# Side-chain swaps in a minibinder against a PIN family protein

The target was a bacterial putative toxin-antitoxin system toxin component of the PIN family.

Target sequence: MKVVLDSNIYIAAFSSRGLCSSLFELCLDSTTILISEHIISEVSKNLIKKIKLPADKTNDIIIYLREQCIVKGYKKLSEKVCRDADDDNILALACDNRADYIITGDKDLLVLKKFDLIPIIDPREFWIIIKSKEGNSKNTMN

Starting binder: QSMRPATRRERRWLERAAKKFGYTLEDIVNPAMIRVILWKLAKTLSPEELERARQIAEAVLAESQ

Backbone model:
């Protein structure tokens, strides 16, 4: 299963313990996480500016992400879809690389419900989907 | 999630292990950094040691929030 996580999912996962932190670990265990240079750049920028992390420590996190995720390029969308061009980059990554899900808290993306037959869902909905599949496989204790 | 405080010995063990990779006390209590620290420790620790390190890190983060 291939998933695309919006940049804000990573930022939340690295900012504190919570749903996004747990979801990221679940995705590392149960999915293939697709990431782009654009998402990496957004995460790096926010770790420095919002979290006030030194550049060398931010780089350590970026190396970690590159090793845990599959870095993919993508073709730009032929037409603008979202108000924010950064959201169009998320859609393009998922579409061009045949992701099974787009996971985001961004309402501008969520309102689409799907793009190119790829469901766009929030972190809680994806957590329920994955936990339901674990229950069907006879409960793994987690 | 049931959280117990990390003992002084447990905290120092995690600090010493992280220091081998160039990380500081400040990094261990940083939510952004502790995941990277555990990832690097996983390369050298036994499964039992790694699970213990994860439990200690959780307790340390809970104390710092």
């Amino acid at each position: 299963m291939k998933v695309v996580l919006d940049s804000n999912i990573y930022i939340a996962a690295f900012s504190s313990r919570g749903l996004c932190s747990s979801l990221f670990e679940l995705c590392l265990d149960s999915t293939t996480i697709l990431i782009s240079e654009h998402i990496i750049s957004e995460v790096s920028k926010n770790l420095i500016k919002k979290i006030k992390l030194p550049a060398d420590k931010t780089n350590d996190i970026i190396i970690y992400l590159r090793e845990q995720c599959i870095v993919k390029g993508y073709k730009k969308l032929s037409e603008k879809v979202c108000r924010d061009a950064d959201d169009d980059n998320i859609l393009a990554l998922a579409c061009d690389n045949r992701a099974d899900y787009i996971i985001t808290g961004d309402k501008d993306l969520l309102v689409l419900k799907k793009f190119d037959l790829i469901p766009i869902i929030d972190p809680r909905e994806f957590w329920i989907i994955i936990k339901s599949k674990e229950g069907n496989s006879k409960n793994t204790m987690n | 999630q049931s959280m117990r405080p990390a003992t002084r010995r447990e905290r120092r063990w995690l600090e010493r292990a992280a220091k081998k990779f160039g990380y500081t006390l400040e990094d261990i209590v940083n939510p952004a950094m502790i995941r990277v620290i555990l990832w690097k420790l996983a390369k050298t620790l036994s499964p039992e040691e790694l699970e213990r390190a994860r439990q200690i890190a959780e307790a340390v983060l809970a104390e710092s929030q």

All structures and binding effects described here were predicted by computer, not measured.

## The middle of helix 2

The first variant, R35V/W39F, used the starting binder as its template. Binder R35 had packed against target F14, F24 and Y64, with a hydrogen bond to S21 and a salt bridge to E25, while binder W39 lay against target Y64 and E67. The predicted verdict was a large loss. The variant could not be placed reliably on the target. Both replacements were smaller and may have left the interface underfilled, but their effects could not be separated.

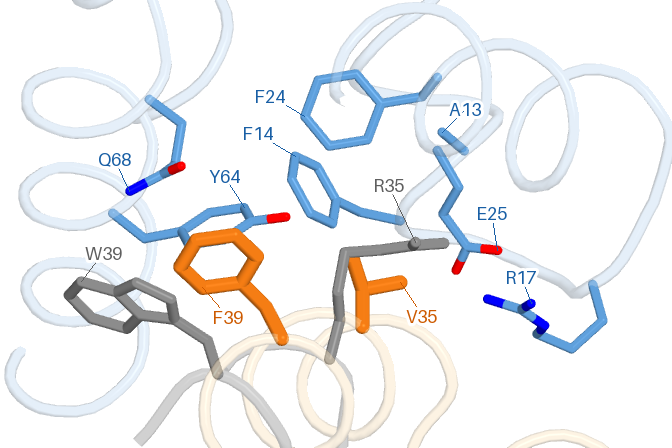
R35V/W39F near target F14, F24, E25 and Y64, with old side chains in gray, new ones in orange and target residues in blue. These views use one predicted model apiece and draw its polar contacts as dashes; some don't hold up in repeat predictions, and the text doesn't count them.

A32Y/R35G paired another swap of R35 with one at binder A32, which had touched target F14 and shared a backbone hydrogen bond with it. Compared with the template, it produced much looser predicted binding. Again, no dependable binding mode emerged. Tyrosine may have been too bulky so close to the target backbone, while glycine removed all side-chain packing at 35 and tends to destabilize helices.

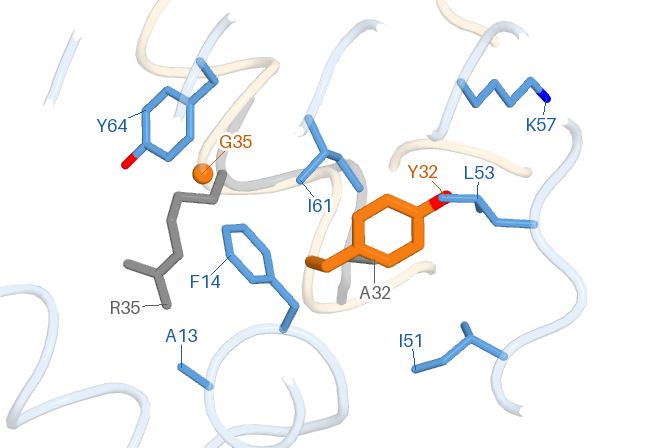
A32Y/R35G laid onto the template's pose, near target F14, I61 and Y64.

R35L changed only the arginine that had reached the target's aromatic patch and polar S21 and E25. Against the template, the predicted advantage went to the variant by a wide margin. L35 packed against target F24, E25 and Y64, and the binder shifted. Binder N30 gained a hydrogen bond to the target A13 backbone, while binder A32 lost its backbone bond to target F14. A helix-friendly, nonpolar side chain apparently suited this patch well enough to outweigh the lost salt bridge. R35L became the template.

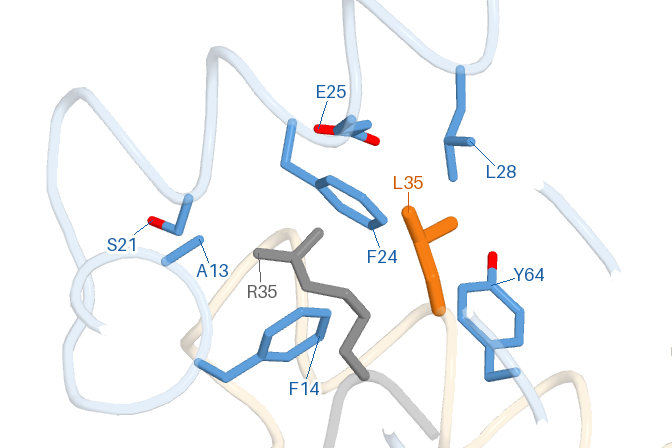
R35L among target F14, F24, E25 and Y64.

## The N-terminus and the approach to helix 2

Q1L altered the binder's first residue, which had no stable contact with the target. It did essentially nothing to predicted binding. Leucine also stayed clear of the target, as might be expected of an exposed terminus. A hydrogen bond from binder S64 to target R17 disappeared at no evident cost, and the swap was not kept.

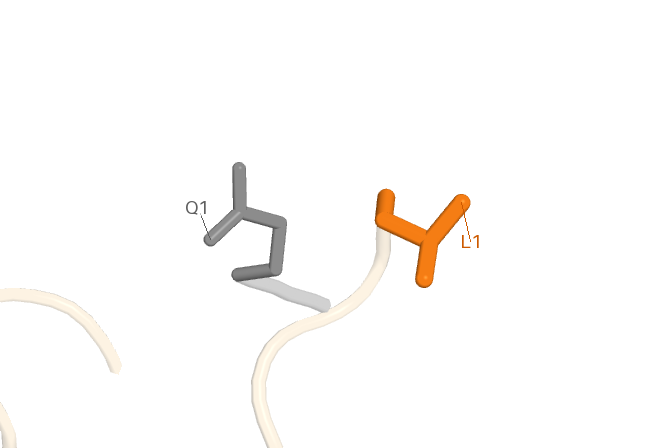
Q1L with the old binder laid onto the new pose and no target residue close enough to draw.

T24E replaced a binder loop residue that had only grazed target K57. The variant's modelled grip neither tightened nor loosened. E24 formed no lasting contact, so an acid near the lysine was evidently not enough to make a salt bridge. The template was retained.

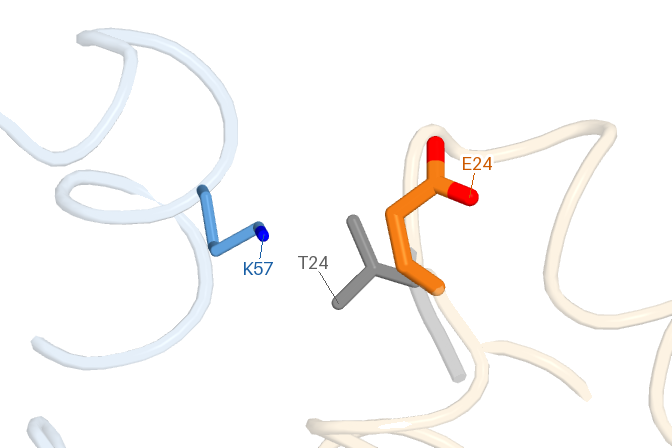
T24E near target K57.

Y23F/P31F changed binder Y23, which had packed on target K57 and D60 and hydrogen-bonded to D60, and binder P31, which had rested on target S21, S22 and E25. The predicted verdict was a large loss. F23 still touched D60 but lacked the hydroxyl to bond with it. F31 lay against target R17, S21 and E25 and made a backbone bond to F14. The binder moved, and its N30 lost bonds to the target A13 and S16 backbone. Either the missing hydroxyl or the loss of proline's rigidity could have been responsible.

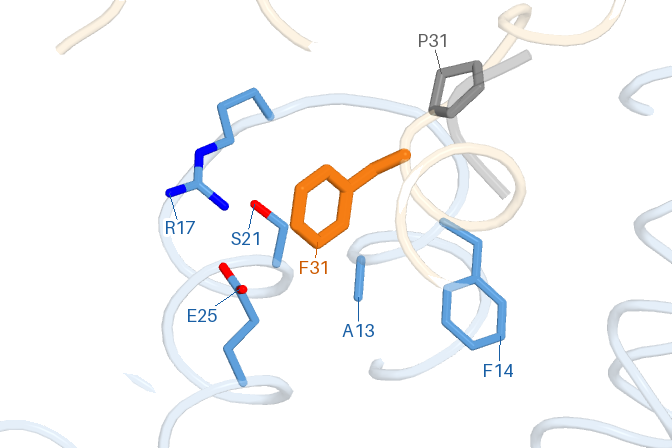
P31F near target F14, R17, S21 and E25, with the old binder laid onto the new pose.

## Helix 2 and its flanking contacts

Q1F/A32R combined a swap at the free terminus with one at binder A32, by then nestled among target A13, F14, S21 and F24. Compared with the template, it produced far looser computed binding. No credible complex was obtained. Because position 1 had tolerated leucine, the likelier cause was a long, charged arginine in a space suited to a methyl group, although A32R was not tested alone.

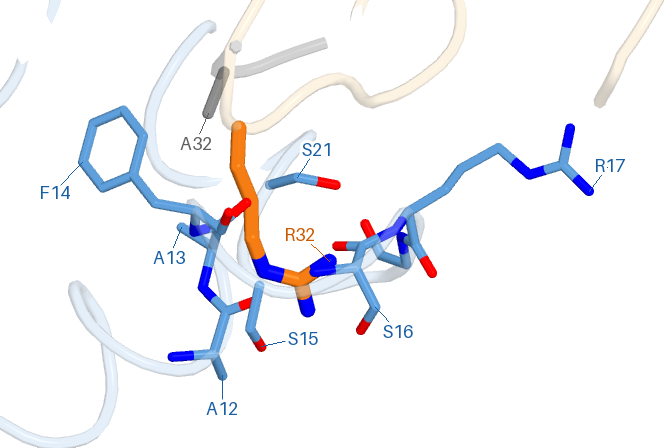
A32R laid onto the template's pose, near target A13, F14 and S21.

D27P/L35W replaced binder D27, which had formed a salt bridge with target K57, and binder L35, which had packed on target F24, E25 and Y64. The predicted advantage lay heavily with the template. The variant's position on the target was uncertain. Proline removed a charge and constrained the loop, while tryptophan may have overfilled the site at 35.

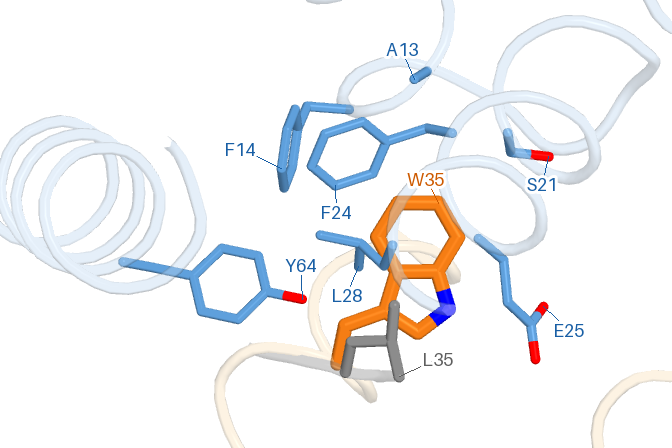
L35W among target F14, F24, E25 and Y64.

D27E/K40R preserved the charges of two binder residues that had formed salt bridges, D27 with target K57 and K40 with target D60. Its predicted effect was to reduce binding. Both bridges survived, and E27 added packing on K57, but R40 did not pack on D60 as lysine had. Binder Y23 also lost its packing on D60. The fit may therefore have depended on side-chain shape as well as charge.

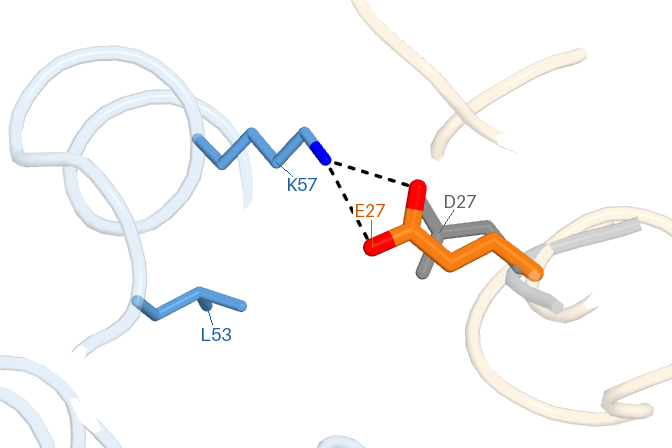
D27E near target L53 and K57.

P31V changed only the binder proline that had rested on target S21, S22 and E25 at the start of helix 2. The modelled grip loosened greatly. The binder shifted, V31 met target S15, S16 and R17 instead, and binder N30 lost its bonds to the A13 and S16 backbone. The P31F-containing variant had lost the same bonds, suggesting that proline held the preceding loop in position.

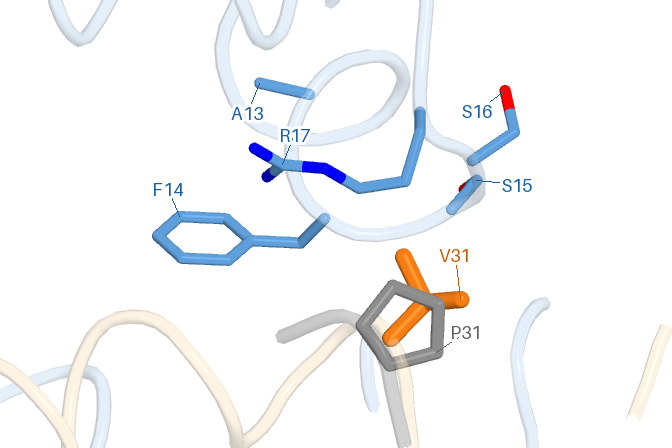
P31V near target S15, S16 and R17, with the old binder laid onto the new pose.

## The outer helices and the loop at position 30

A18M/L61H changed residues in binder helices 1 and 3, neither of which had steadily touched the target in the template. The predicted verdict was a clear gain. Neither new side chain made a stable target contact either. Binder N30 added hydrogen bonds to the target F14 backbone and to S21, while a few packing contacts elsewhere were lost. A subtle adjustment of the binder's fold was possible, but the contacts did not explain the gain or assign it to one swap. Both were carried into the template.

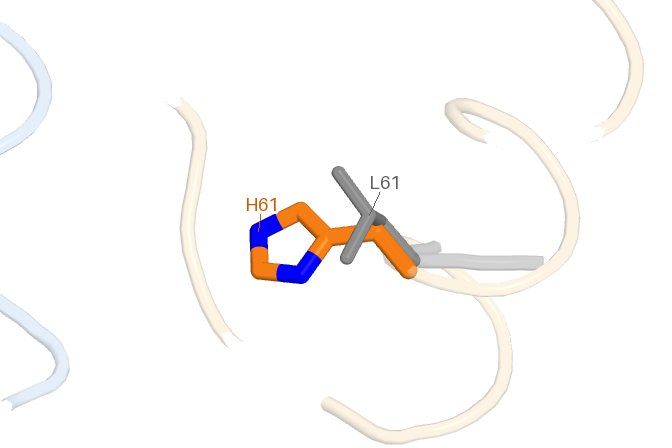
L61H with the old binder laid onto the new pose and no target residue close enough to draw.

N30S shortened the binder residue that had hydrogen-bonded to target S21 and to the backbone of A13, F14 and S16. Compared with the template, it produced equivalent predicted binding. Serine kept the bonds to A13 and S21, and binder V29 gained packing on target S15 and a backbone bond to R17. These additions may have offset the losses. The swap was not adopted.

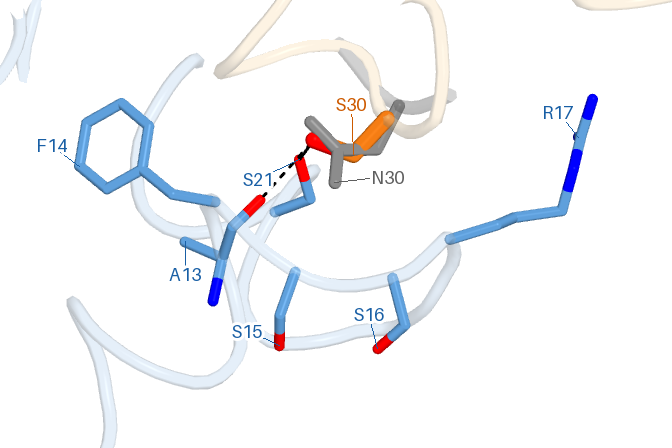
N30S beside the target segment A13 to R17 and S21.

N30G/L35Y changed the same hydrogen-bonding asparagine together with binder L35, which had contacted target F24, E25 and Y64. The computed advantage went strongly to the template. G30 only brushed target S16 and S21. Y35 packed against and hydrogen-bonded to E25 but no longer lay on either aromatic ring. Two anchors thus appeared to have weakened at once, and their shares of the loss were unresolved.

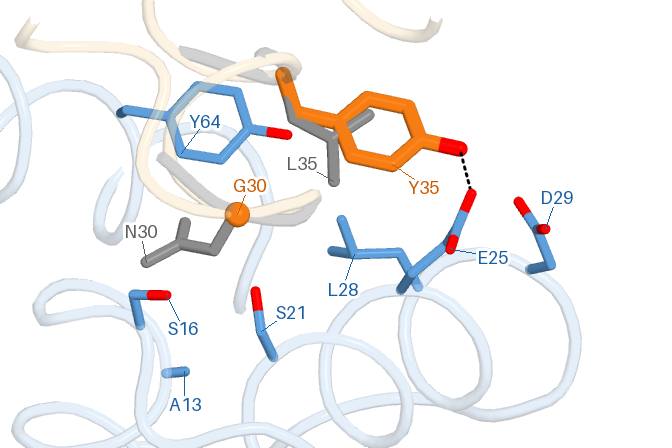
N30G/L35Y near target A13, S16, S21, E25 and Y64.

## Later turns of helix 2, with helix 1 and the loop

V36A trimmed a binder residue that had packed on target F14 and Y64. Its predicted effect was to reduce binding sharply. Alanine made only marginal contact with target I61 and Y64. Removing two methyl groups probably left a gap in the hydrophobic center of the interface.

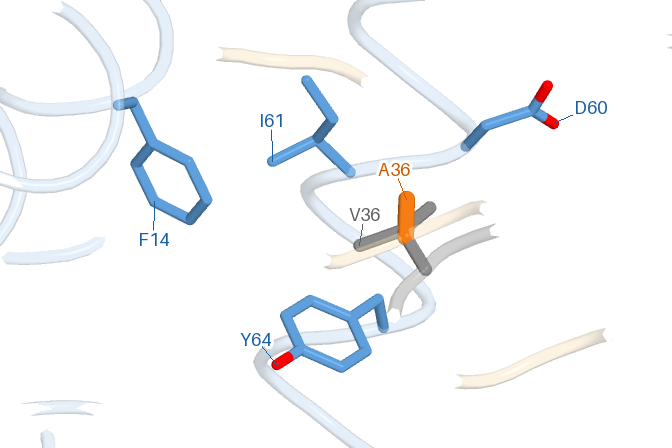
V36A among target F14, D60, I61 and Y64.

R8K/N30S combined a swap at binder R8, which had no persistent target contact, with serine again replacing the asparagine bonded to the target's A13 to S21 region. The modelled grip neither tightened nor loosened. K8 stayed off the target, while binder S30 and V29 repeated the contacts seen with N30S alone. The conservative swap at 8 thus seemed to add nothing, and the template stood.

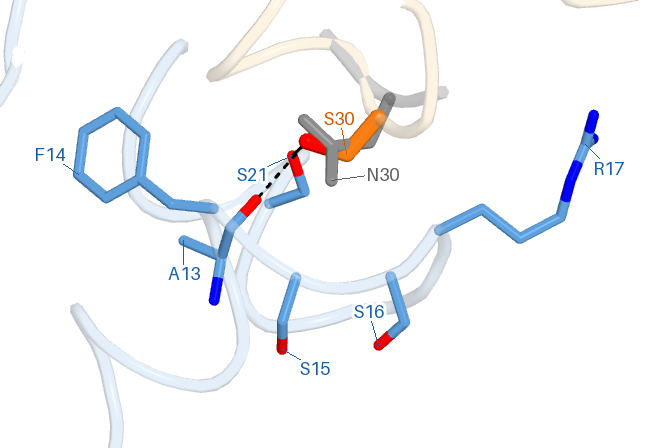
N30S in the R8K/N30S variant, near target A13, S16, R17 and S21.

W39R/K40H replaced binder W39, which had covered target D60, I63, Y64 and E67 and hydrogen-bonded to E67, and binder K40, the salt-bridge partner of target D60. The predicted verdict was a large loss. R39 formed a salt bridge with E67 and still touched Y64, but no longer packed on D60 or I63. H40 made only a hydrogen bond to D60. The new charge pair probably could not make up for the lost indole surface and lysine bridge together.

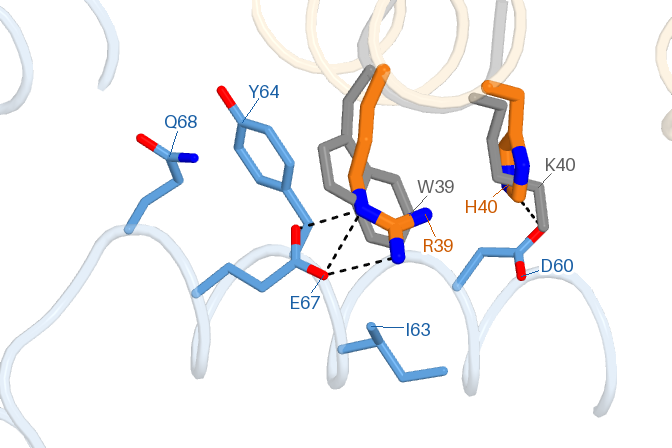
W39R/K40H near target D60, I63, Y64 and E67.

## What the predictions favored

The best design was A18M/R35L/L61H. It had a confidently modelled interface and was predicted to bind far better than the starting binder.

Final binder: QSMRPATRRERRWLERAMKKFGYTLEDIVNPAMILVILWKLAKTLSPEELERARQIAEAVHAESQ

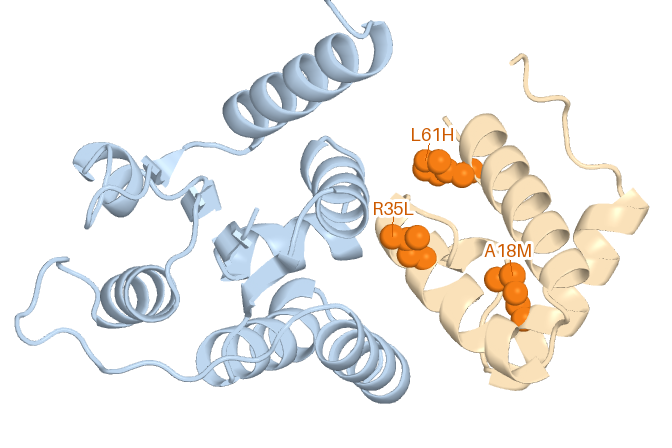
The final complex, with the target in pale blue, the binder in pale orange and side chains that differ from the start as orange spheres.

The predictions favored a closely fitted nonpolar face on binder helix 2, set against target F14, F24, I61 and Y64. Leucine at 35 and valine at 36 had the most direct support, from single swaps. Alanine at 32 and tryptophan at 39 were supported only by paired swaps, and M33, which packed on target F14 and I61, was never varied. Just ahead of this face, the binder did best with proline at 31 and a small hydrogen-bonding residue, asparagine or serine, at 30.

At the rim, the favored design paired binder D27 with target K57, and binder Y23 and K40 with target D60. Binder positions 1, 8 and 24 tolerated the swaps tried, and M18 and H61 helped as a pair without steadily touching the target. The predictions argued against shrinking V36 or replacing P31. Less directly, they also argued against bulk at 32, very small or aromatic residues at 35, and giving up the broad packing of W39 for a charge pair.